A minibinder for a Trypanosoma Alba-like protein

The target is a DNA/RNA-binding, Alba-like domain-containing protein from Trypanosoma, or possibly one domain of it: MTTGKSDRPRNSVRVGYRGTKFLFVDITKHLLHDGEKEVYVSALGGAINEAVSVVEMLKDQQMVVVKKITTSRQVSEEPDDGPVDKIEIVVTKADGFDAKYEEQQKAREAKRLEKEKNEKEKATA

The starting design is a 67-residue minibinder with two helices: SRLERLTRLFEDYLEAFQAEFKAIEEKAKNAKGKKEKKEVEKEFKEYRKDFAQMLEYFAFLFAEALQ

Computed backbone of the complex, before any changes:
């Protein structure tokens, strides 16, 4: 394994993608469903707001409980950048997680089937 | 199936990353000065890190689904 990737354990989610918080919401739920006891949702600098939003979205869905929040200041890995702030939010399953997860997966599949039905109806016009 | 659902999720995120790439390309076309061009280069660098992370997570998820 390369050094850059091996710094992060499997139950760690680094939020940094611009434009889609749902990726990290979905990954966090999957990791908890797949047997991880807790998930570390982290972010650097400008992505910190996104990490908080991801955790708040999970809380709004009643899927997680926040166990711990840690902040730190980290020396950037980029040579021309100054230090950068980091947040780390540890989440665990909320009561009823598994049933809600299954319900959400069924809803996602139902939406997909409805979209396919609508495309078929357009195609047969 | 489990694998079909995971594949569709992956396709959704590939599409999202393609859209983000196009957005950064538009910024690159409109970057007028050295400072703006350097900022765009930084955005591409962050994008590549995020994209690699997304691919790594889905590679792991697919490996588990095939077990």
């Amino acid at each position: 394994m390369t050094t850059g990737k091996s710094d992060r354990p499997r139950n760690s989610v680094r939020v940094g993608y611009r434009g889609t918080k749902f990726l990290f919401v979905d990954i966090t739920k999957h990791l908890l469903h797949d047997g991880e006891k807790e998930v570390y949702v982290s972010a650097l600098g400008g992505a910190i707001n996104e990490a908080v939003s991801v955790v708040e979205m999970l809380k709004d869905q009643q899927m997680v409980v926040v166990k711990k929040i840690t902040t730190s200041r980290q020396v950037s890995e980029e040579p021309d950048d100054g230090p950068v702030d980091k947040i780390e939010i540890v989440v665990t399953k909320a009561d009823g997680f598994d049933a809600k997860y299954e319900e959400q997966q069924k809803a996602r599949e139902a939406k997909r089937l409805e979209k396919e039905k609508n495309e078929k109806e357009k195609a047969t016009a | 199936s489990r694998l079909e659902r995971l594949t569709r999720l992956f396709e959704d995120y590939l599409e999202a990353f393609q859209a983000e790439f196009k957005a950064i390309e538009e910024k690159a076309k409109n970057a007028k000065g050295k400072k703006e061009k350097k900022e765009v280069e930084k955005e591409f660098k962050e994008y590549r890190k995020d994209f690699a992370q997304m691919l790594e997570y889905f590679a792991f998820l697919f490996a588990e689904a095939l077990q």

The target site is mostly helical. Its nonpolar residues include Phe22, Leu23, Phe24, Ile27 and Leu31, accompanied by His30 and the acidic Asp26, Asp34 and Glu36. Basic residues occur early in the target chain (Arg8, Arg10, Arg14, Arg18) and in a late helical stretch (Arg108, Arg112, Lys115). All structures here are models, and all effects on binding are predicted from them rather than measured. Each mutant is compared with the incumbent, the best design so far, and its swaps carry forward only if it takes over that role.

The first mutant combines Arg8 to Lys and Glu20 to Ala in binder helix 1 with Lys49 to His in helix 2, and predicted affinity is about unchanged. Neither it nor the starting design can be placed reliably on the target, so contacts offer no explanation.

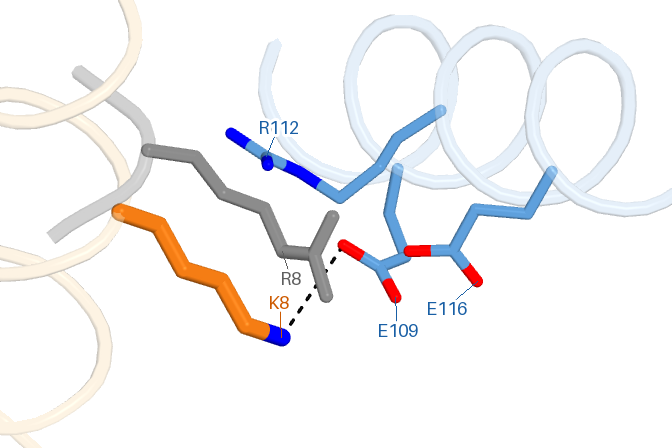
Binder Arg8 to Lys, with the old side chain gray, the new one orange, and target Glu109, Arg112 and Glu116 blue. These views use one predicted model apiece and draw its polar contacts as dashes; the text follows the consensus of the predictions, so the two can differ.

Ala16 to Thr in helix 1, with Lys49 to Ser and Leu61 to Pro in helix 2, performs like the incumbent in silico. Proline usually disrupts a helix, but a tie between two uncertain complexes says little about tolerance for it.

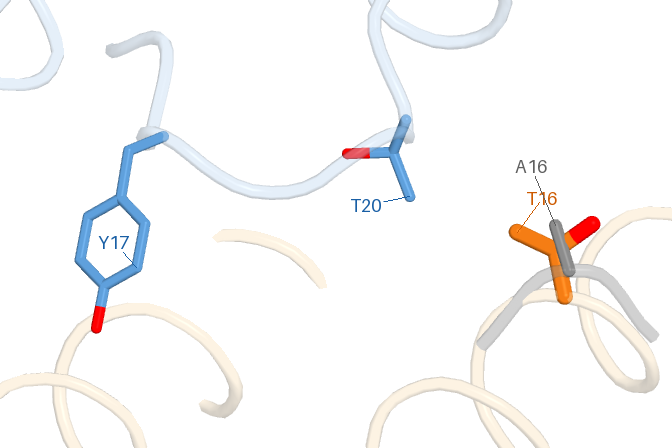
Binder Ala16 to Thr, with target Tyr17 and Thr20.

Leu61 to Ile alone is neutral in the calculation. The swap keeps a nonpolar side chain of the same size on helix 2, and the binding mode remains undefined.

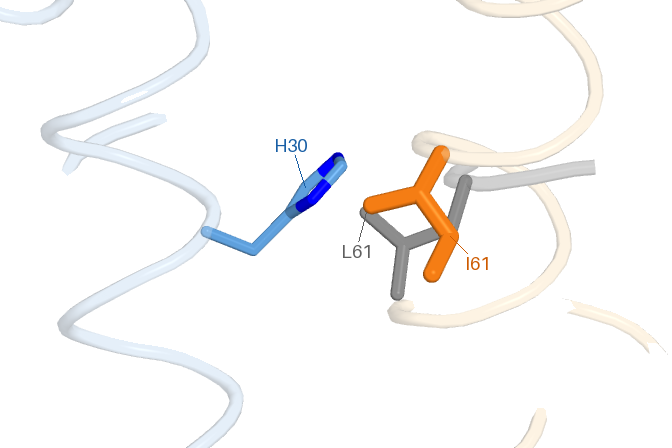
Binder Leu61 to Ile, with target His30.

Arg8 to Glu brings no clear predicted change. Reversing this charge on binder helix 1 does not settle the design on the target.

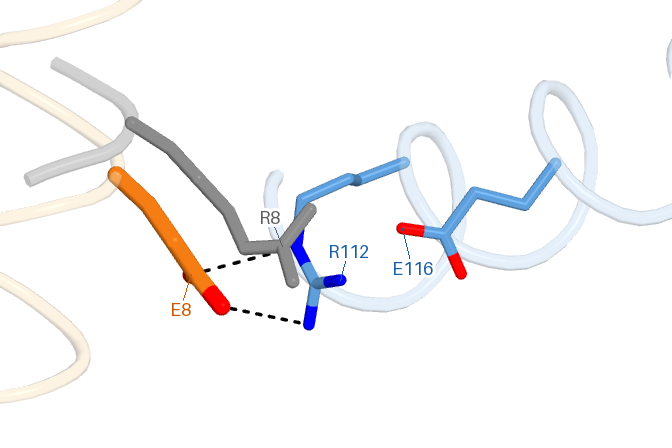
Binder Arg8 to Glu, with target Arg112 and Glu116.

Tyr13 to Ile is expected to reduce affinity. Helix 1 gives up an aromatic ring and a hydroxyl, though without a dependable complex the loss cannot be traced to a contact.

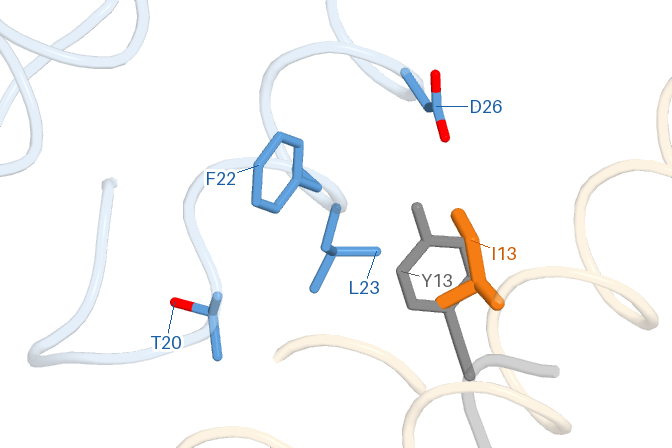
Binder Tyr13 to Ile, with target Phe22, Leu23 and Asp26.

Glu64 to Arg is expected to enhance affinity, and this mutant becomes the incumbent. The model now places the binder with confidence. Near the end of helix 2, Arg64 lies against target Leu31 and Asp34 and forms salt bridges with Asp34 and Glu36. These acids probably repel glutamate, whereas arginine offers them a positive tip on a stem that can cover leucine.

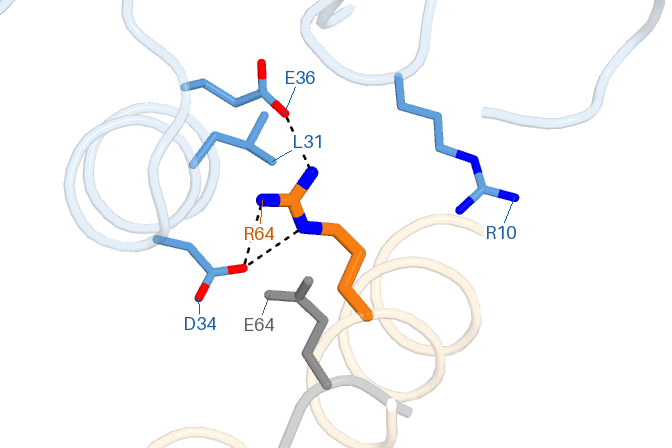
Binder Glu64 to Arg, with target Leu31, Asp34 and Glu36.

Phe58 to Leu, in helix 2, underperforms in silico. The ring rests on target Leu23, while the smaller leucine finds no lasting partner, apparently for lack of reach. Other contacts shift too: binder Phe17 meets Leu23 and Leu9 meets target His30, but binder Tyr13 and Tyr57 lose hydrogen bonds to the target backbone, and Lys49 approaches the similarly charged target Arg14.

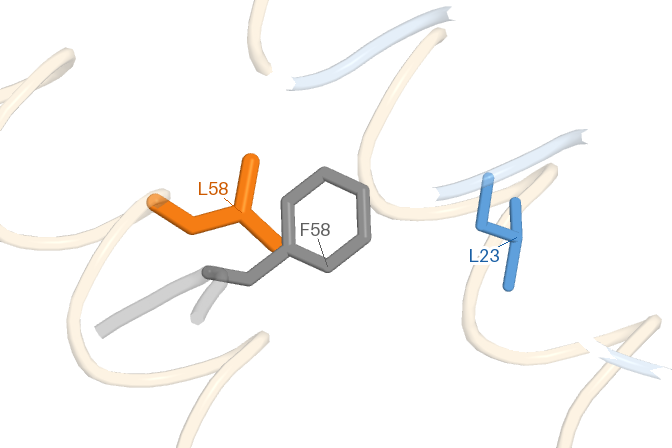
Binder Phe58 to Leu, with target Leu23.

Leu9 to Trp is disfavored by the calculation. In the incumbent this helix 1 leucine sits against target Asp26, and with tryptophan the binder's placement becomes uncertain. The indole may be too bulky for the space.

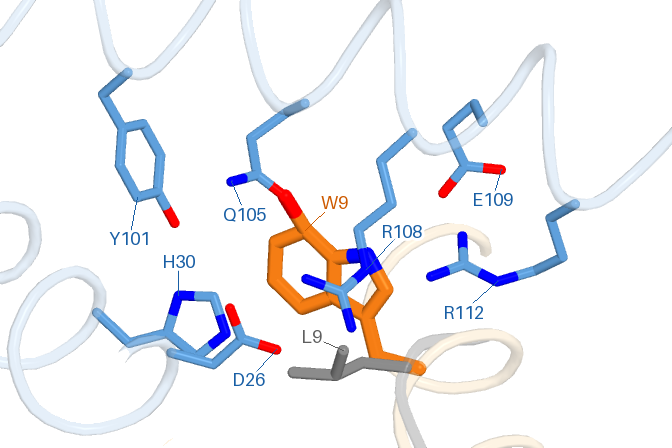
Binder Leu9 to Trp, with target Asp26, His30 and Arg108.

Glu46 to Gly, Asp50 to Gly and Leu61 to Lys, all in helix 2, give a predicted loss and no reliable complex. The acids only graze target Tyr17 and Arg18, while Leu61 contacts target His30. Glycines may loosen the helix and lysine may put charge where packing is needed, but these effects cannot be separated.

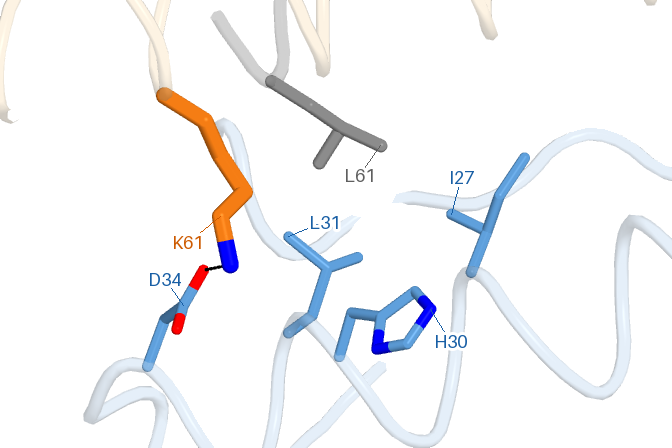
Binder Leu61 to Lys, with target Ile27, His30, Leu31 and Asp34.

With Leu9 to Asn, Tyr13 to Ile and Gln53 to Leu, the design is far less likely to bind, by the model. In the incumbent, Leu9 touches target Asp26, and Tyr13 nestles against target Phe22, Leu23 and Asp26, hydrogen bonding to the backbone of the first two and to the aspartate. Gln53, on helix 2, bonds to the backbone of target Arg14 and leans on Phe24. The mutant has no defined binding mode, plausibly in part because isoleucine and leucine side chains cannot make those bonds.

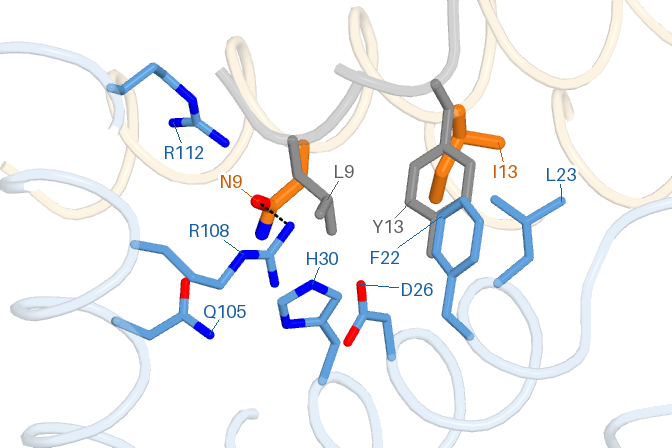
Binder Tyr13 to Ile and Leu9 to Asn, with target Phe22, Leu23, Asp26 and His30.

Asp12 to Tyr, Glu46 to Asp and Phe60 to Gln together are expected to reduce affinity. Helix 1 loses the salt bridges from Asp12 to target Arg108 and Arg112, and helix 2 loses the contact of the Phe60 ring with target Arg10. Binder position 46 stays peripheral. Either loss could matter, and a new contact between binder Leu61 and target Leu31 does not make up the difference.

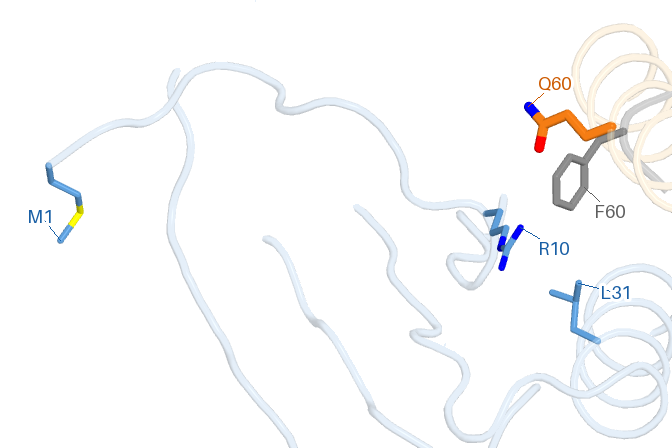
Binder Phe60 to Gln, with target Arg10 and Leu31.

Tyr57 to Glu outperforms the incumbent in silico and is carried forward with Arg64. The helix 2 tyrosine covers target Val13, Phe24 and Ile27 and hydrogen bonds to the Arg14 backbone. Glutamate gives up Val13 and that bond, but still touches Phe24 and Ile27 and adds a salt bridge to target Arg8, a likely source of the gain. Elsewhere, binder Arg2, Leu6 and Glu46 come against target Asp34, His30 and Arg18, respectively.

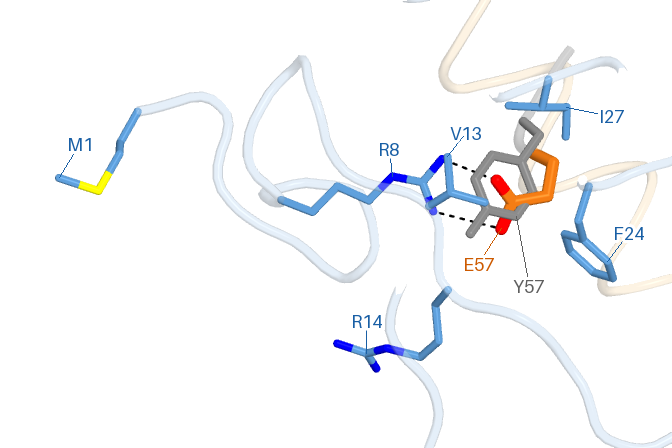
Binder Tyr57 to Glu, with target Arg8, Val13, Arg14, Phe24 and Ile27.

Arg64 to Glu, a return to the starting residue, is a predicted loss. Glutamate pairs with target Arg10, replacing a close approach of positive charges, yet it forfeits the bridges to target Asp34 and Glu36, the contact with Leu31 and a bond to the Arg10 backbone. Matching the acidic patch appears to matter more.

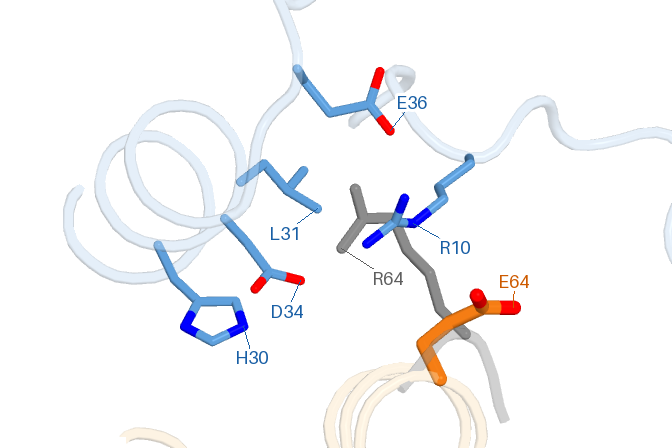
Binder Arg64 to Glu, with target Arg10, Leu31, Asp34 and Glu36.

Glu15 to Trp, in helix 1, leaves computed affinity about level and is not retained. The salt bridge to target Lys115 disappears, as does the bond from binder Gln53 to target Arg14, and tryptophan makes no consistent contact. Neither interaction seems decisive here.

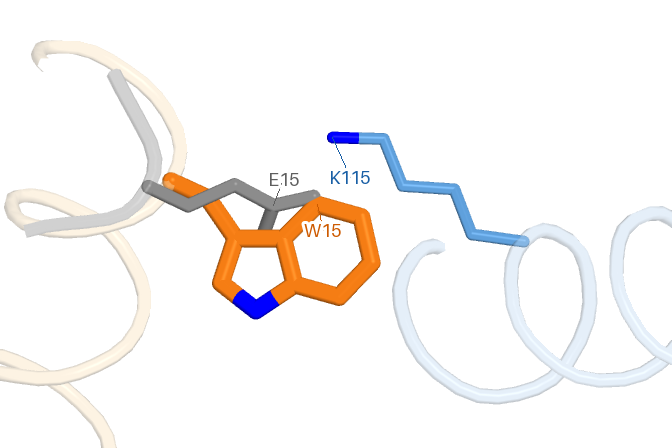
Binder Glu15 to Trp, with target Lys115.

Tyr47 to Phe ties in silico, so the incumbent stands. This helix 2 tyrosine only brushes target Arg18 and phenylalanine has no regular partner, suggesting that the hydroxyl contributes little.

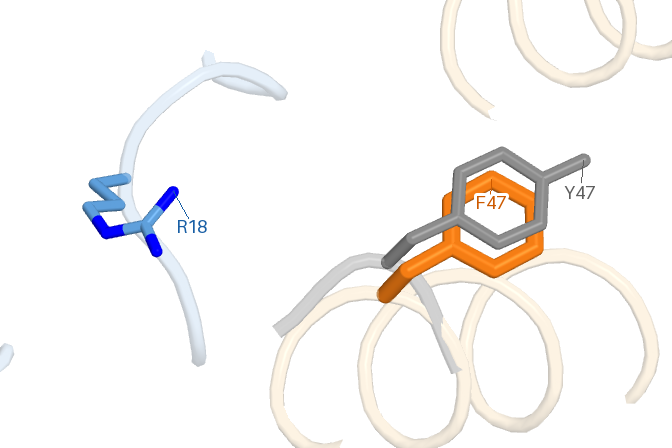
Binder Tyr47 to Phe, with target Arg18.

The binder swaps Arg8 to Trp, Glu15 to Asp and Glu57 to Gly are strongly disfavored by the calculation. Trp8 lies against target Glu109 and Arg112 but cannot keep arginine's salt bridge to Glu109, and the shorter Asp15 scarcely reaches target Lys115. Gly57 loses the bridge to target Arg8 and most of its packing, while binder Gln53 loses its backbone bond. The earlier tolerance at position 15 points toward the other swaps, without proving either responsible.

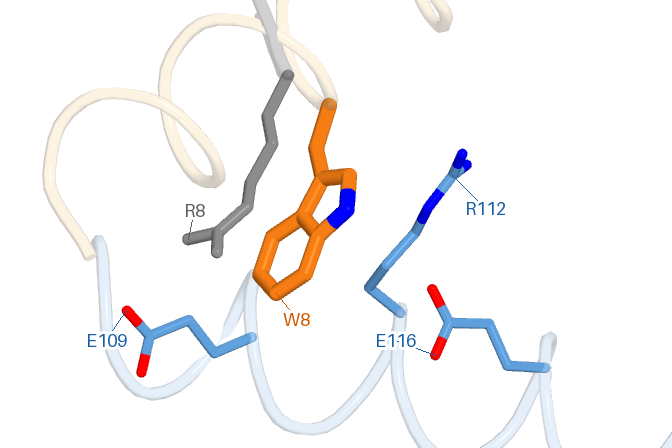
Binder Arg8 to Trp, with target Glu109, Arg112 and Glu116.

Tyr13 to Val, Gln53 to Thr and Phe60 to Asp produce a large predicted loss, and the complex is no longer well defined. Valine lacks the ring and hydroxyl that engage target Phe22, Leu23 and Asp26. Threonine may be too short to reach the target Arg14 backbone, and aspartate removes the aromatic face that meets target Arg8 and Arg10. Each swap's share is unknown.

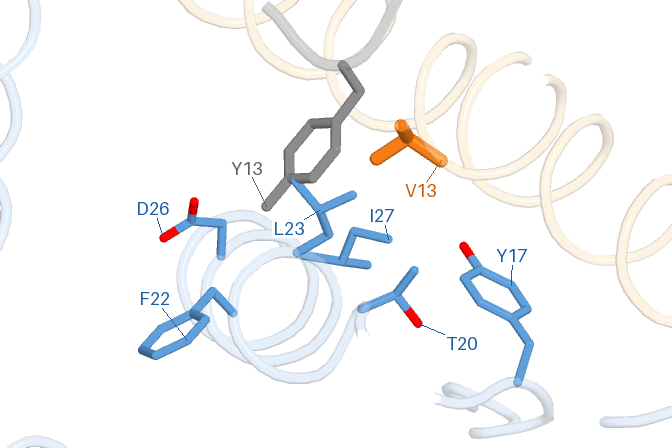
Binder Tyr13 to Val, with target Phe22, Leu23 and Asp26.

Arg5 to Ile and Tyr13 to His in helix 1, with Asp50 to Ala in helix 2, are favored by the calculation, and all three enter the incumbent. His13 keeps a ring against target Phe22, Leu23 and Asp26 and a hydrogen bond to Asp26, though not tyrosine's backbone bonds. Ile5 and Ala50 make only glancing contacts, giving up salt bridges to target Glu102 and Arg18. Binder Leu9 gains contact with target His30, and both Leu9 and Asp12 settle against target Arg108, while some packing elsewhere is lost. Helix 1 may be seated better, but the contacts do not fully explain the gain or single out a swap.

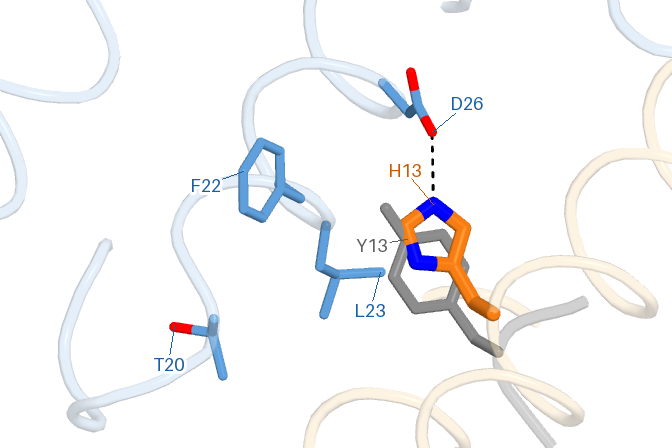
Binder Tyr13 to His, with target Phe22, Leu23 and Asp26.

Leu6 to His, Phe60 to Trp and Arg64 to His underperform by a wide margin in silico. His6 adds a hydrogen bond to target His30, and Trp60 rests on target Arg8 instead of Arg10. His64, shorter than arginine and mostly uncharged, loses hold of target Leu31, Asp34 and Glu36. That is a plausible cause given the single swaps at this position, although binder Leu9 and Asp12 also lose their packing against target Arg108.

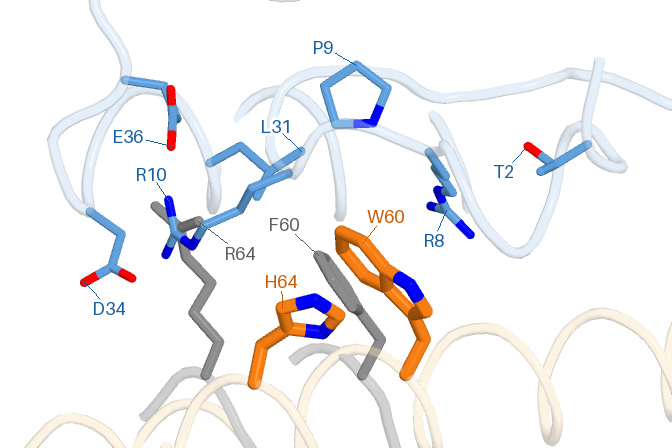
Binder Arg64 to His and Phe60 to Trp, with target Arg8, Arg10, Asp34 and Glu36.

The best design overall carries Arg5 to Ile, Tyr13 to His, Asp50 to Ala, Tyr57 to Glu and Glu64 to Arg. It far outperforms the start in silico, and its interface is modelled with confidence.

Its sequence is: SRLEILTRLFEDHLEAFQAEFKAIEEKAKNAKGKKEKKEVEKEFKEYRKAFAQMLEEFAFLFARALQ

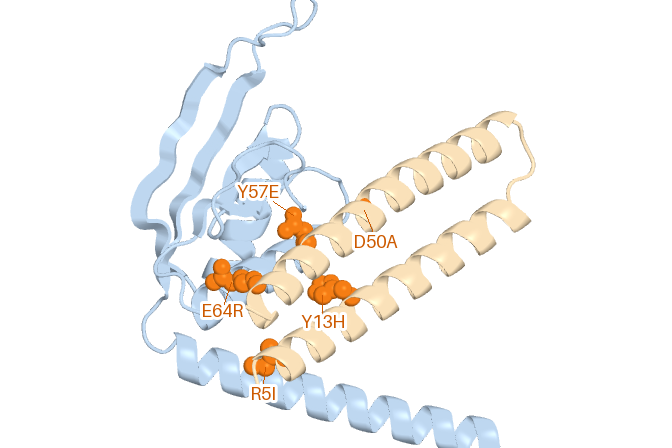
The final complex, with the target pale blue, the binder pale orange and side chains that differ from the start as orange spheres.

Against this target, the predictions favor nonpolar packing flanked by matched charges. Single swaps give the clearest evidence, on binder helix 2: a long, positive arginine at 64 for target Asp34 and Glu36, glutamate at 57 for target Arg8, and phenylalanine at 58 for target Leu23. On helix 1, they favor a hydrogen-bonding ring at 13, histidine or tyrosine, and leucine over tryptophan at 9, both facing target Asp26. Combined swaps give weaker support for keeping binder Asp12 against target Arg108, Gln53 against the Arg14 backbone, Phe60 against Arg10, and Leu61 against Ile27 and Leu31. Binder positions 15 and 47 appear more permissive. The calculations argue against an acid at 64, a smaller aliphatic residue at 58, a branched aliphatic residue at 13, great bulk at 9 and, less certainly, glycine along helix 2.